Biochemist: How does the starting nanobody sit on its target, a cupin type-2 domain-containing protein from Chloroflexota?

Target: MRSTNLLENLTFHDDHPFAQPLYVDEDGRVIRFMLRPGQSITDHNVPSSPFYVVILKGHGVFAGADGVEHTFGPNTVLLFDKGETHAVRALDEELIFIGFLHGVEGTRPGKVGGALAHS

Starting design: QLQLVESGGGLVQPGGSLRLSCAASGFKIGSYRMAWVRQPHGKGLEYIATIFAYVSMAWYSDSVKGRFTISRDNAKNTLYLQMNSLKPEDTAMYYCARLSIDGSSKGFEYKGQGTQVTVSS

Structure prediction before any mutation:
Amino acid sequence: MRSTNLLENLTFHDDHPFAQPLYVDEDGRVIRFMLRPGQSITDHNVPSSPFYVVILKGHGVFAGADGVEHTFGPNTVLLFDKGETHAVRALDEELIFIGFLHGVEGTRPGKVGGALAHS
Amino acid sequence: QLQLVESGGGLVQPGGSLRLSCAASGFKIGSYRMAWVRQPHGKGLEYIATIFAYVSMAWYSDSVKGRFTISRDNAKNTLYLQMNSLKPEDTAMYYCARLSIDGSSKGFEYKGQGTQVTVSS
């Protein structure tokens, strides 16, 4: 068993958002996202896997395939389908959420990766 | 040894397009946070786009958002920057960079030699 507290050892960048890989293998990925107020993230290509989001702290504006923006805060689960584009923008406070990916194709790590890969 | 080699720069008219490439060796590009940074003549470095490790998501600065697209091809171990609707203000030396593994915002671990982009009529 490996563990980390998702609200400890946080890192925020002034220039751009930080997406920290926590655990990566051939089956899935666990990523912690840390955004300063006003920072945004979008897709650079069509997503190849479902994307599950759990918001831990702060509020963000999220949009899926229809481009309609919705504001969500802590204790919210979002699900984006395979092929569904996703966008997020942090509002007036630091935004912390985790993302889960499974069934990732096209790119497989040759090794286990992320901050929890070695115990 | 670790290397980043940028290519694809050149002279282009306003409204034109260019595609920059960055060939990486010595590490797997998909396992690291990667960026394009640019330096206009006589000015500091500007982060313009980042692509995240292990996920297909990216960030763009406001100056390029909607015009530039960062991408990577893990099979070719190559990072790309598609630049559309180029403006004279985009004239700069463009660098491919690998960002630090510990998440520090102070800089990048490695930067290539750069490729010049000049946008003028």

Structural biologist: Binder residues 52 to 58 lie across the target's strands, with Phe52 and Met57 against nonpolar side chains, while binder Tyr47 and Trp59 meet the target loop around His16. Numbering is sequential along each chain, and residues are the binder's unless I assign them to the target. All structures and binding outcomes here are computed estimates, not measurements.

Biochemist: What does Ser31Glu + Ile101Asn do in the first round?

Structural biologist: Neither original residue has a steady target contact. The pair is predicted to improve binding and becomes the incumbent, the design that further changes build on. Glu31 forms a salt bridge with target Arg108, and Asn101 rests against target Pro21. Either could explain the gain.

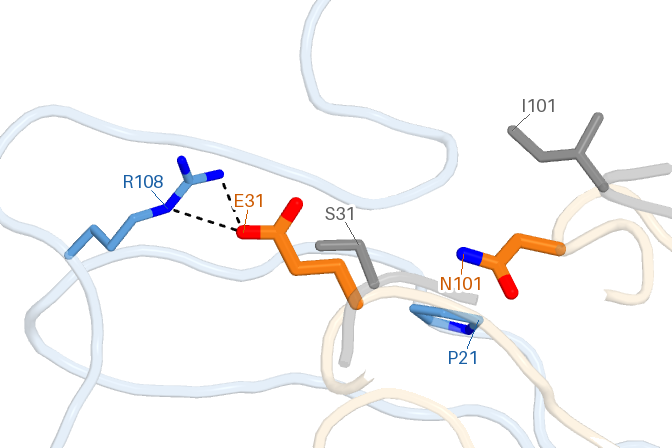
Ser31Glu + Ile101Asn near target Pro21 and Arg108, with old side chains gray, new ones orange and target residues blue. Throughout, dashed lines are the polar contacts of just the one model drawn; a bond that most other predictions lack is treated as absent in the text.

Biochemist: And Gly103Pro?

Structural biologist: Gly103 grazes target Thr11, His13 and Phe18. The variant is expected to be a weaker binder. Proline settles against target Thr11, but Tyr60 loses target Thr42 and Asn101 loses target Pro21, perhaps because the loop needs glycine's flexibility.

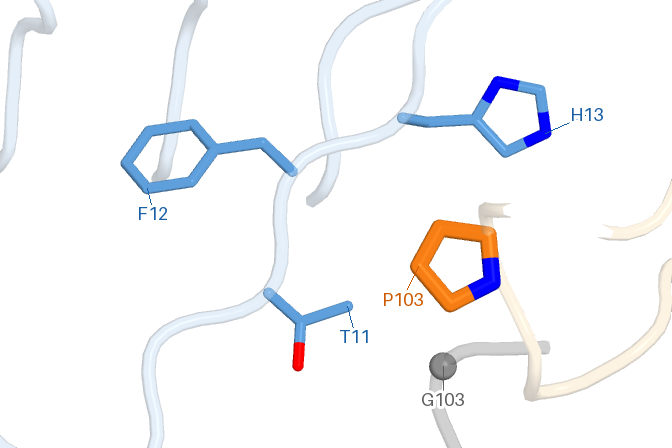
Gly103Pro near target Thr11, Phe12 and His13, with the old binder laid onto the new pose.

Biochemist: What about Ala53Pro?

Structural biologist: Ala53 only brushes target Pro21 and Ile31. Proline is predicted to stabilize the complex and is kept. It sits against target Pro21, and among other gains Ser56 hydrogen-bonds to target Asp43. The ring may hold this loop in a shape that fits.

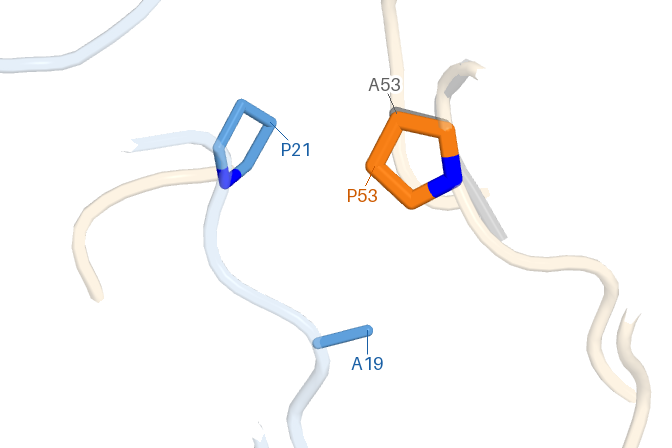
Ala53Pro beside target Ala19 and Pro21.

Biochemist: How does Gly30Ile + Met57Ala fare?

Structural biologist: Gly30 has no steady contact, whereas Met57 nestles among target Phe33, Ile41, Phe51 and His86. This design is predicted to bind far worse. Ile30 just reaches target Arg29, and Ala57 skims target Ile41, Thr42 and Asp43. Vacating a hydrophobic patch is the likely cost, though neither change is isolated.

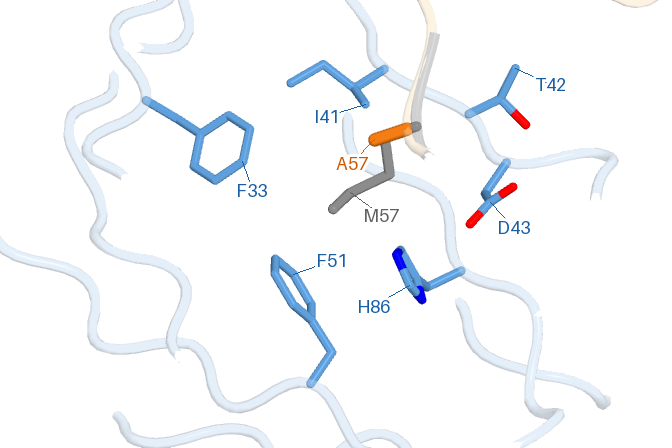
Met57Ala amid target Phe33, Ile41, Phe51 and His86.

Biochemist: What happens with Lys106Pro?

Structural biologist: Lys106 hydrogen-bonds to the backbone of target Phe12 and, through its own backbone, to target His13. The change is computed to be unfavorable. Only a light touch on target His13 remains, plausibly because proline has neither lysine's amine nor a backbone NH.

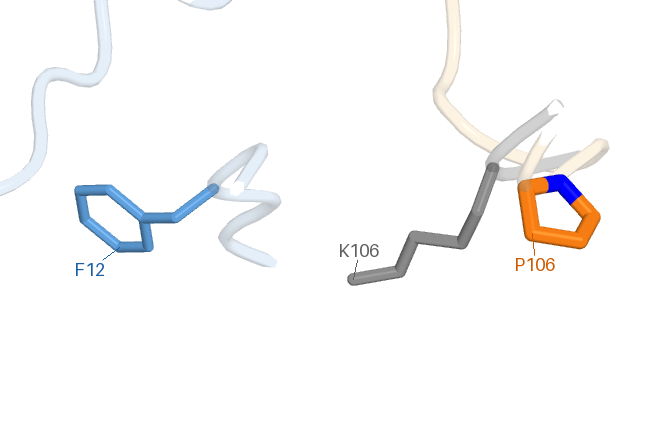
Lys106Pro beside target Phe12.

Biochemist: And Phe52His + Lys106Asn?

Structural biologist: Phe52 lies against target Pro17, Ala19, Phe33 and Ile41, and Lys106 makes the bonds just described. The pair is predicted to impair binding severely. The binder cannot be placed reliably, so its new contacts are unknown. Histidine may be too polar for that patch, but either change could be responsible.

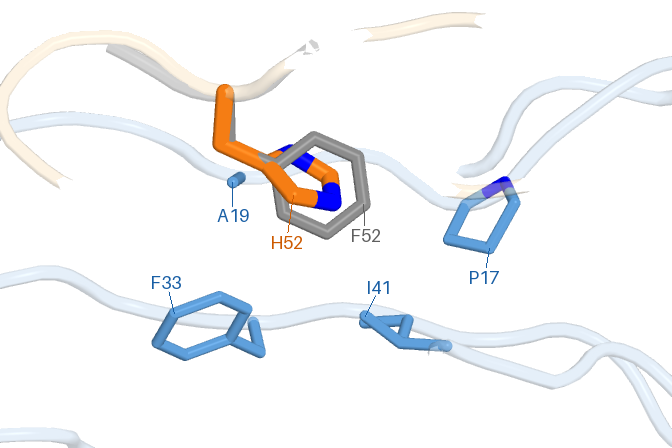
Phe52His with target Pro17, Ala19, Phe33 and Ile41.

Biochemist: What does Phe108Ile do?

Structural biologist: Phe108 makes no lasting contact with the target. The variant is predicted to bind worse. Isoleucine makes none either, yet Tyr47 loses target His13 and Asn101 loses target Pro21, which suggests an indirect effect.

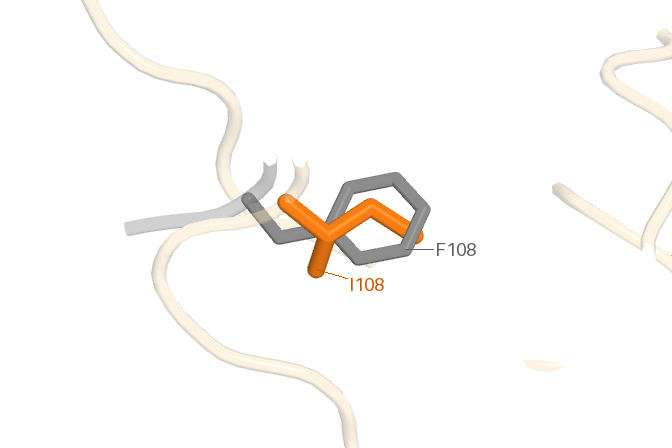
Phe108Ile, with no target residue close enough to draw.

Biochemist: And Arg33Gly + Phe108Ile?

Structural biologist: Arg33 leans on target Phe18, while Phe108 has no steady partner. This design is expected to be a stronger binder, so both changes enter the incumbent. Neither new residue holds a target contact, and Lys65 loses its hydrogen bond to target Ser40. Since Phe108Ile alone is computed to be unfavorable, the gain points to Arg33Gly, at least in this pairing. The contacts don't explain it.

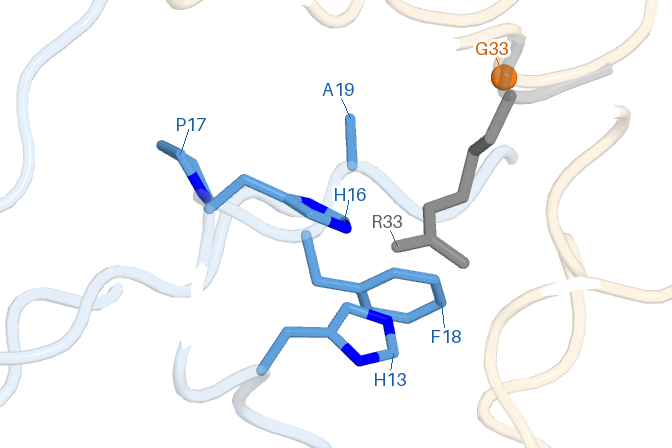
Arg33Gly near target His16, Pro17 and Phe18.

Biochemist: What comes of Tyr54Gln + Leu99His?

Structural biologist: Tyr54 covers target Pro21, Val24 and Arg29, with a backbone hydrogen bond to that arginine, and Leu99 grazes target His16. The pair is predicted to destabilize the complex greatly. Gln54 keeps the same partners and His99 hydrogen-bonds to target His16, but Ser56 loses target Asp43. Glutamine may cover the surface less well than an aromatic ring, though His99 could also contribute.

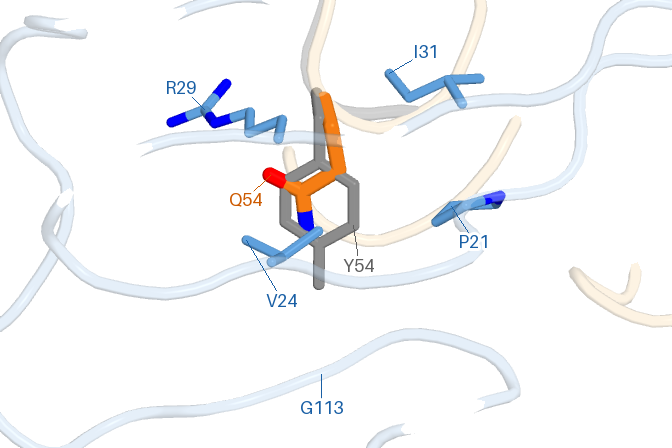
Tyr54Gln beside target Pro21, Val24 and Arg29.

Biochemist: How about Pro53Asp + Ala58Ser?

Structural biologist: Pro53 rests on target Ala19 and Pro21, and Ala58 pairs backbone to backbone with target Thr42. The result is expected to be a much weaker binder. Ser58 keeps that pairing, but Asp53 retains only target Pro21. Despite gains at Val55 and Lys65, Ser56 loses target Asp43 and Asn101 loses target Pro21. A charge against nonpolar residues is a plausible cost.

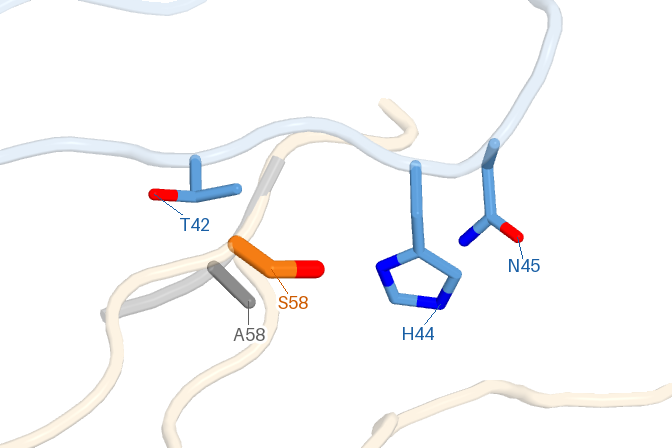
Ala58Ser near target Thr42, His44 and Asn45.

Biochemist: And Pro53Ala + Ala58Thr, replacing those same contact residues?

Structural biologist: Predicted binding is about unchanged, so the incumbent stays. Ala53 retains only target Pro21, and Ser56 loses target Asp43. Thr58 adds a hydrogen bond to the backbone of target Thr42 and touches target His44, which may offset losing the proline.

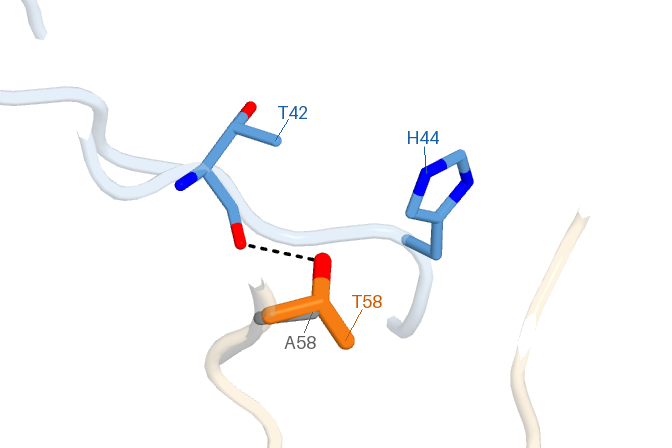
Ala58Thr beside target Thr42 and His44.

Biochemist: What does Gly107Tyr do?

Structural biologist: Gly107 makes glancing contact with target His13. The change is computed to be roughly neutral and is not kept. Tyrosine spreads over target His13, His16 and Phe18 and hydrogen-bonds to that His16. The cost of replacing a flexible glycine may cancel those additions.

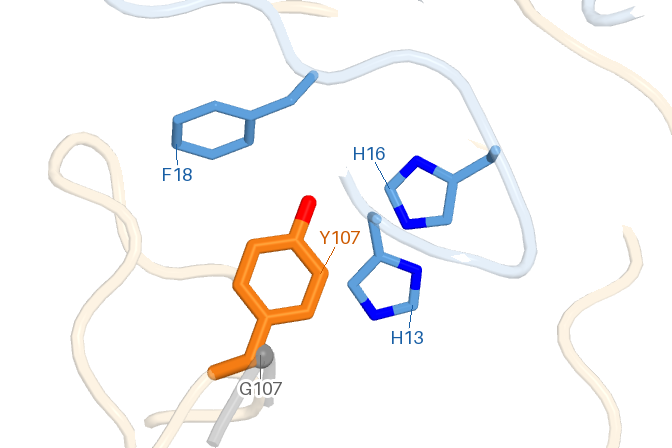
Gly107Tyr with target His13, His16 and Phe18.

Biochemist: How does the round with Val55Met + Ser100Leu go?

Structural biologist: Val55 sits against target Leu101, and Ser100 brushes target Phe18. The pair is computed to be strongly unfavorable. Met55 also reaches target Ile31, Phe33 and Phe51, Leu100 gains nothing, and Asn101 loses target Pro21. Methionine might crowd the patch Met57 already occupies, or leucine might disturb its own loop.

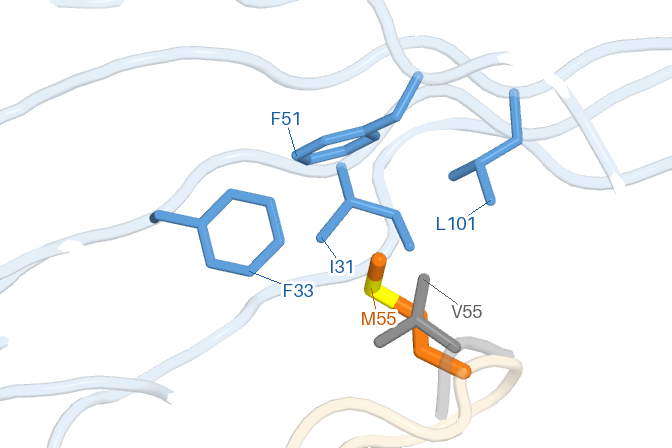
Val55Met among target Ile31, Phe33, Phe51 and Leu101.

Biochemist: And Ala58Thr + Asn101Leu?

Structural biologist: Ala58 has its backbone bond to target Thr42, and Asn101 touches target Pro21. Together the changes are predicted to impair binding. Thr58 makes the same extra contacts as before, and the leucine still meets target Pro21, so the contacts offer no clear reason.

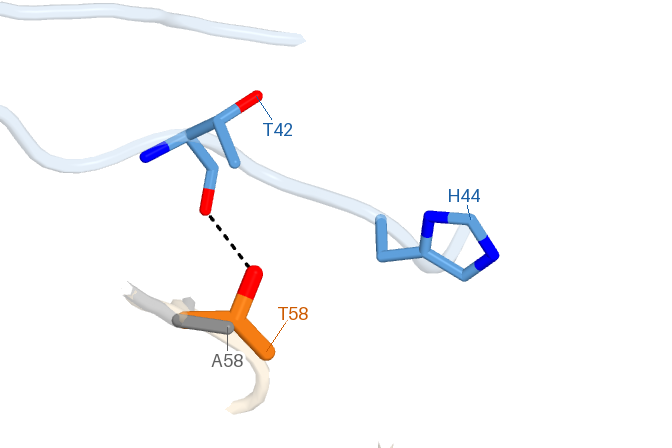
Ala58Thr with target Thr42 and His44.

Biochemist: What about Pro53Met + Leu99Asn?

Structural biologist: Pro53 lies on target Ala19 and Pro21, while Leu99 just reaches target His16. This variant is predicted to bind far worse. Met53 keeps only target Pro21, Asn99 stays marginal, and Ser56 and Asn101 lose target Asp43 and Pro21 respectively. Lost rigidity at position 53 may contribute, but so may the change at 99.

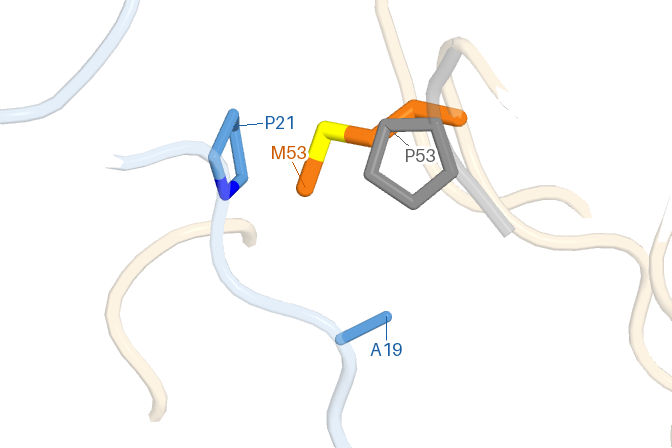
Pro53Met beside target Ala19 and Pro21.

Biochemist: How does Phe52Tyr + Asn101Gln fare?

Structural biologist: Phe52 now contacts target Pro17, Ala19 and Ile41, and Asn101 meets target Pro21. The pair is predicted to destabilize the complex markedly. Those contacts persist, and Tyr52 adds target Phe18 and a hydrogen bond to the backbone of target Pro17. Burying a hydroxyl may be costly, but the contacts alone don't account for the drop.

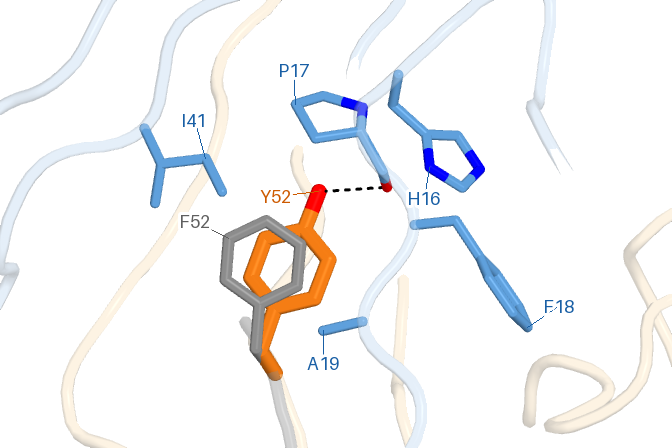
Phe52Tyr near target Pro17, Phe18, Ala19 and Ile41.

Biochemist: And Phe52Trp + Tyr54Arg?

Structural biologist: Phe52 occupies that same patch, and Tyr54 lies over target Pro21, Val24 and Arg29. The design is expected to be a far weaker binder, with no trustworthy placement to read contacts from. Tryptophan may be too bulky, or the new arginine may repel target Arg29.

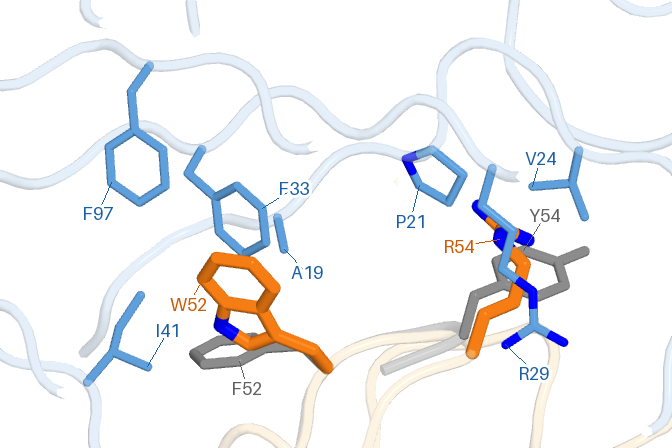
Phe52Trp + Tyr54Arg laid onto the earlier design's pose, near target Ala19, Pro21, Val24, Arg29 and Ile41.

Biochemist: Which design comes out best overall?

Structural biologist: The incumbent carrying Ser31Glu + Arg33Gly + Ala53Pro + Ile101Asn + Phe108Ile. It is predicted to bind far better than the start, with moderate confidence in its modelled interface.

Final design: QLQLVESGGGLVQPGGSLRLSCAASGFKIGEYGMAWVRQPHGKGLEYIATIFPYVSMAWYSDSVKGRFTISRDNAKNTLYLQMNSLKPEDTAMYYCARLSNDGSSKGIEYKGQGTQVTVSS

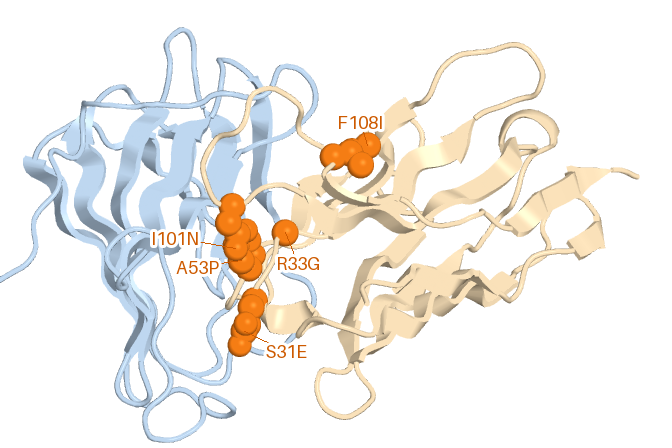
The whole final complex, with the target pale blue, the binder pale orange and side chains that differ from the start as orange spheres.

Biochemist: So what does this target want from a binder?

Structural biologist: The predictions favor a closely fitted, largely nonpolar core: Phe52 on target Pro17, Ala19 and Ile41, a rigid Pro53 and aromatic Tyr54 around target Pro21, a compact Val55 on target Leu101, and a long Met57 reaching target Phe33, Ile41 and Phe51. Ser56 and the Ala58 backbone supply hydrogen bonds to target Asp43 and Thr42, while aromatic Tyr47 and Trp59 cover target Asp15 and His16.

Around that core, they favor glycine at 33 and 103 and retain Asn101 and Glu31, although the Glu31 salt bridge is not among the final contacts. They disfavor proline at 103 or 106. They also caution against shortening Met57, enlarging Val55, putting a charge at 53, or replacing Phe52 or Tyr54, though that evidence comes from paired changes. Extra contacts alone do not reliably improve predicted binding.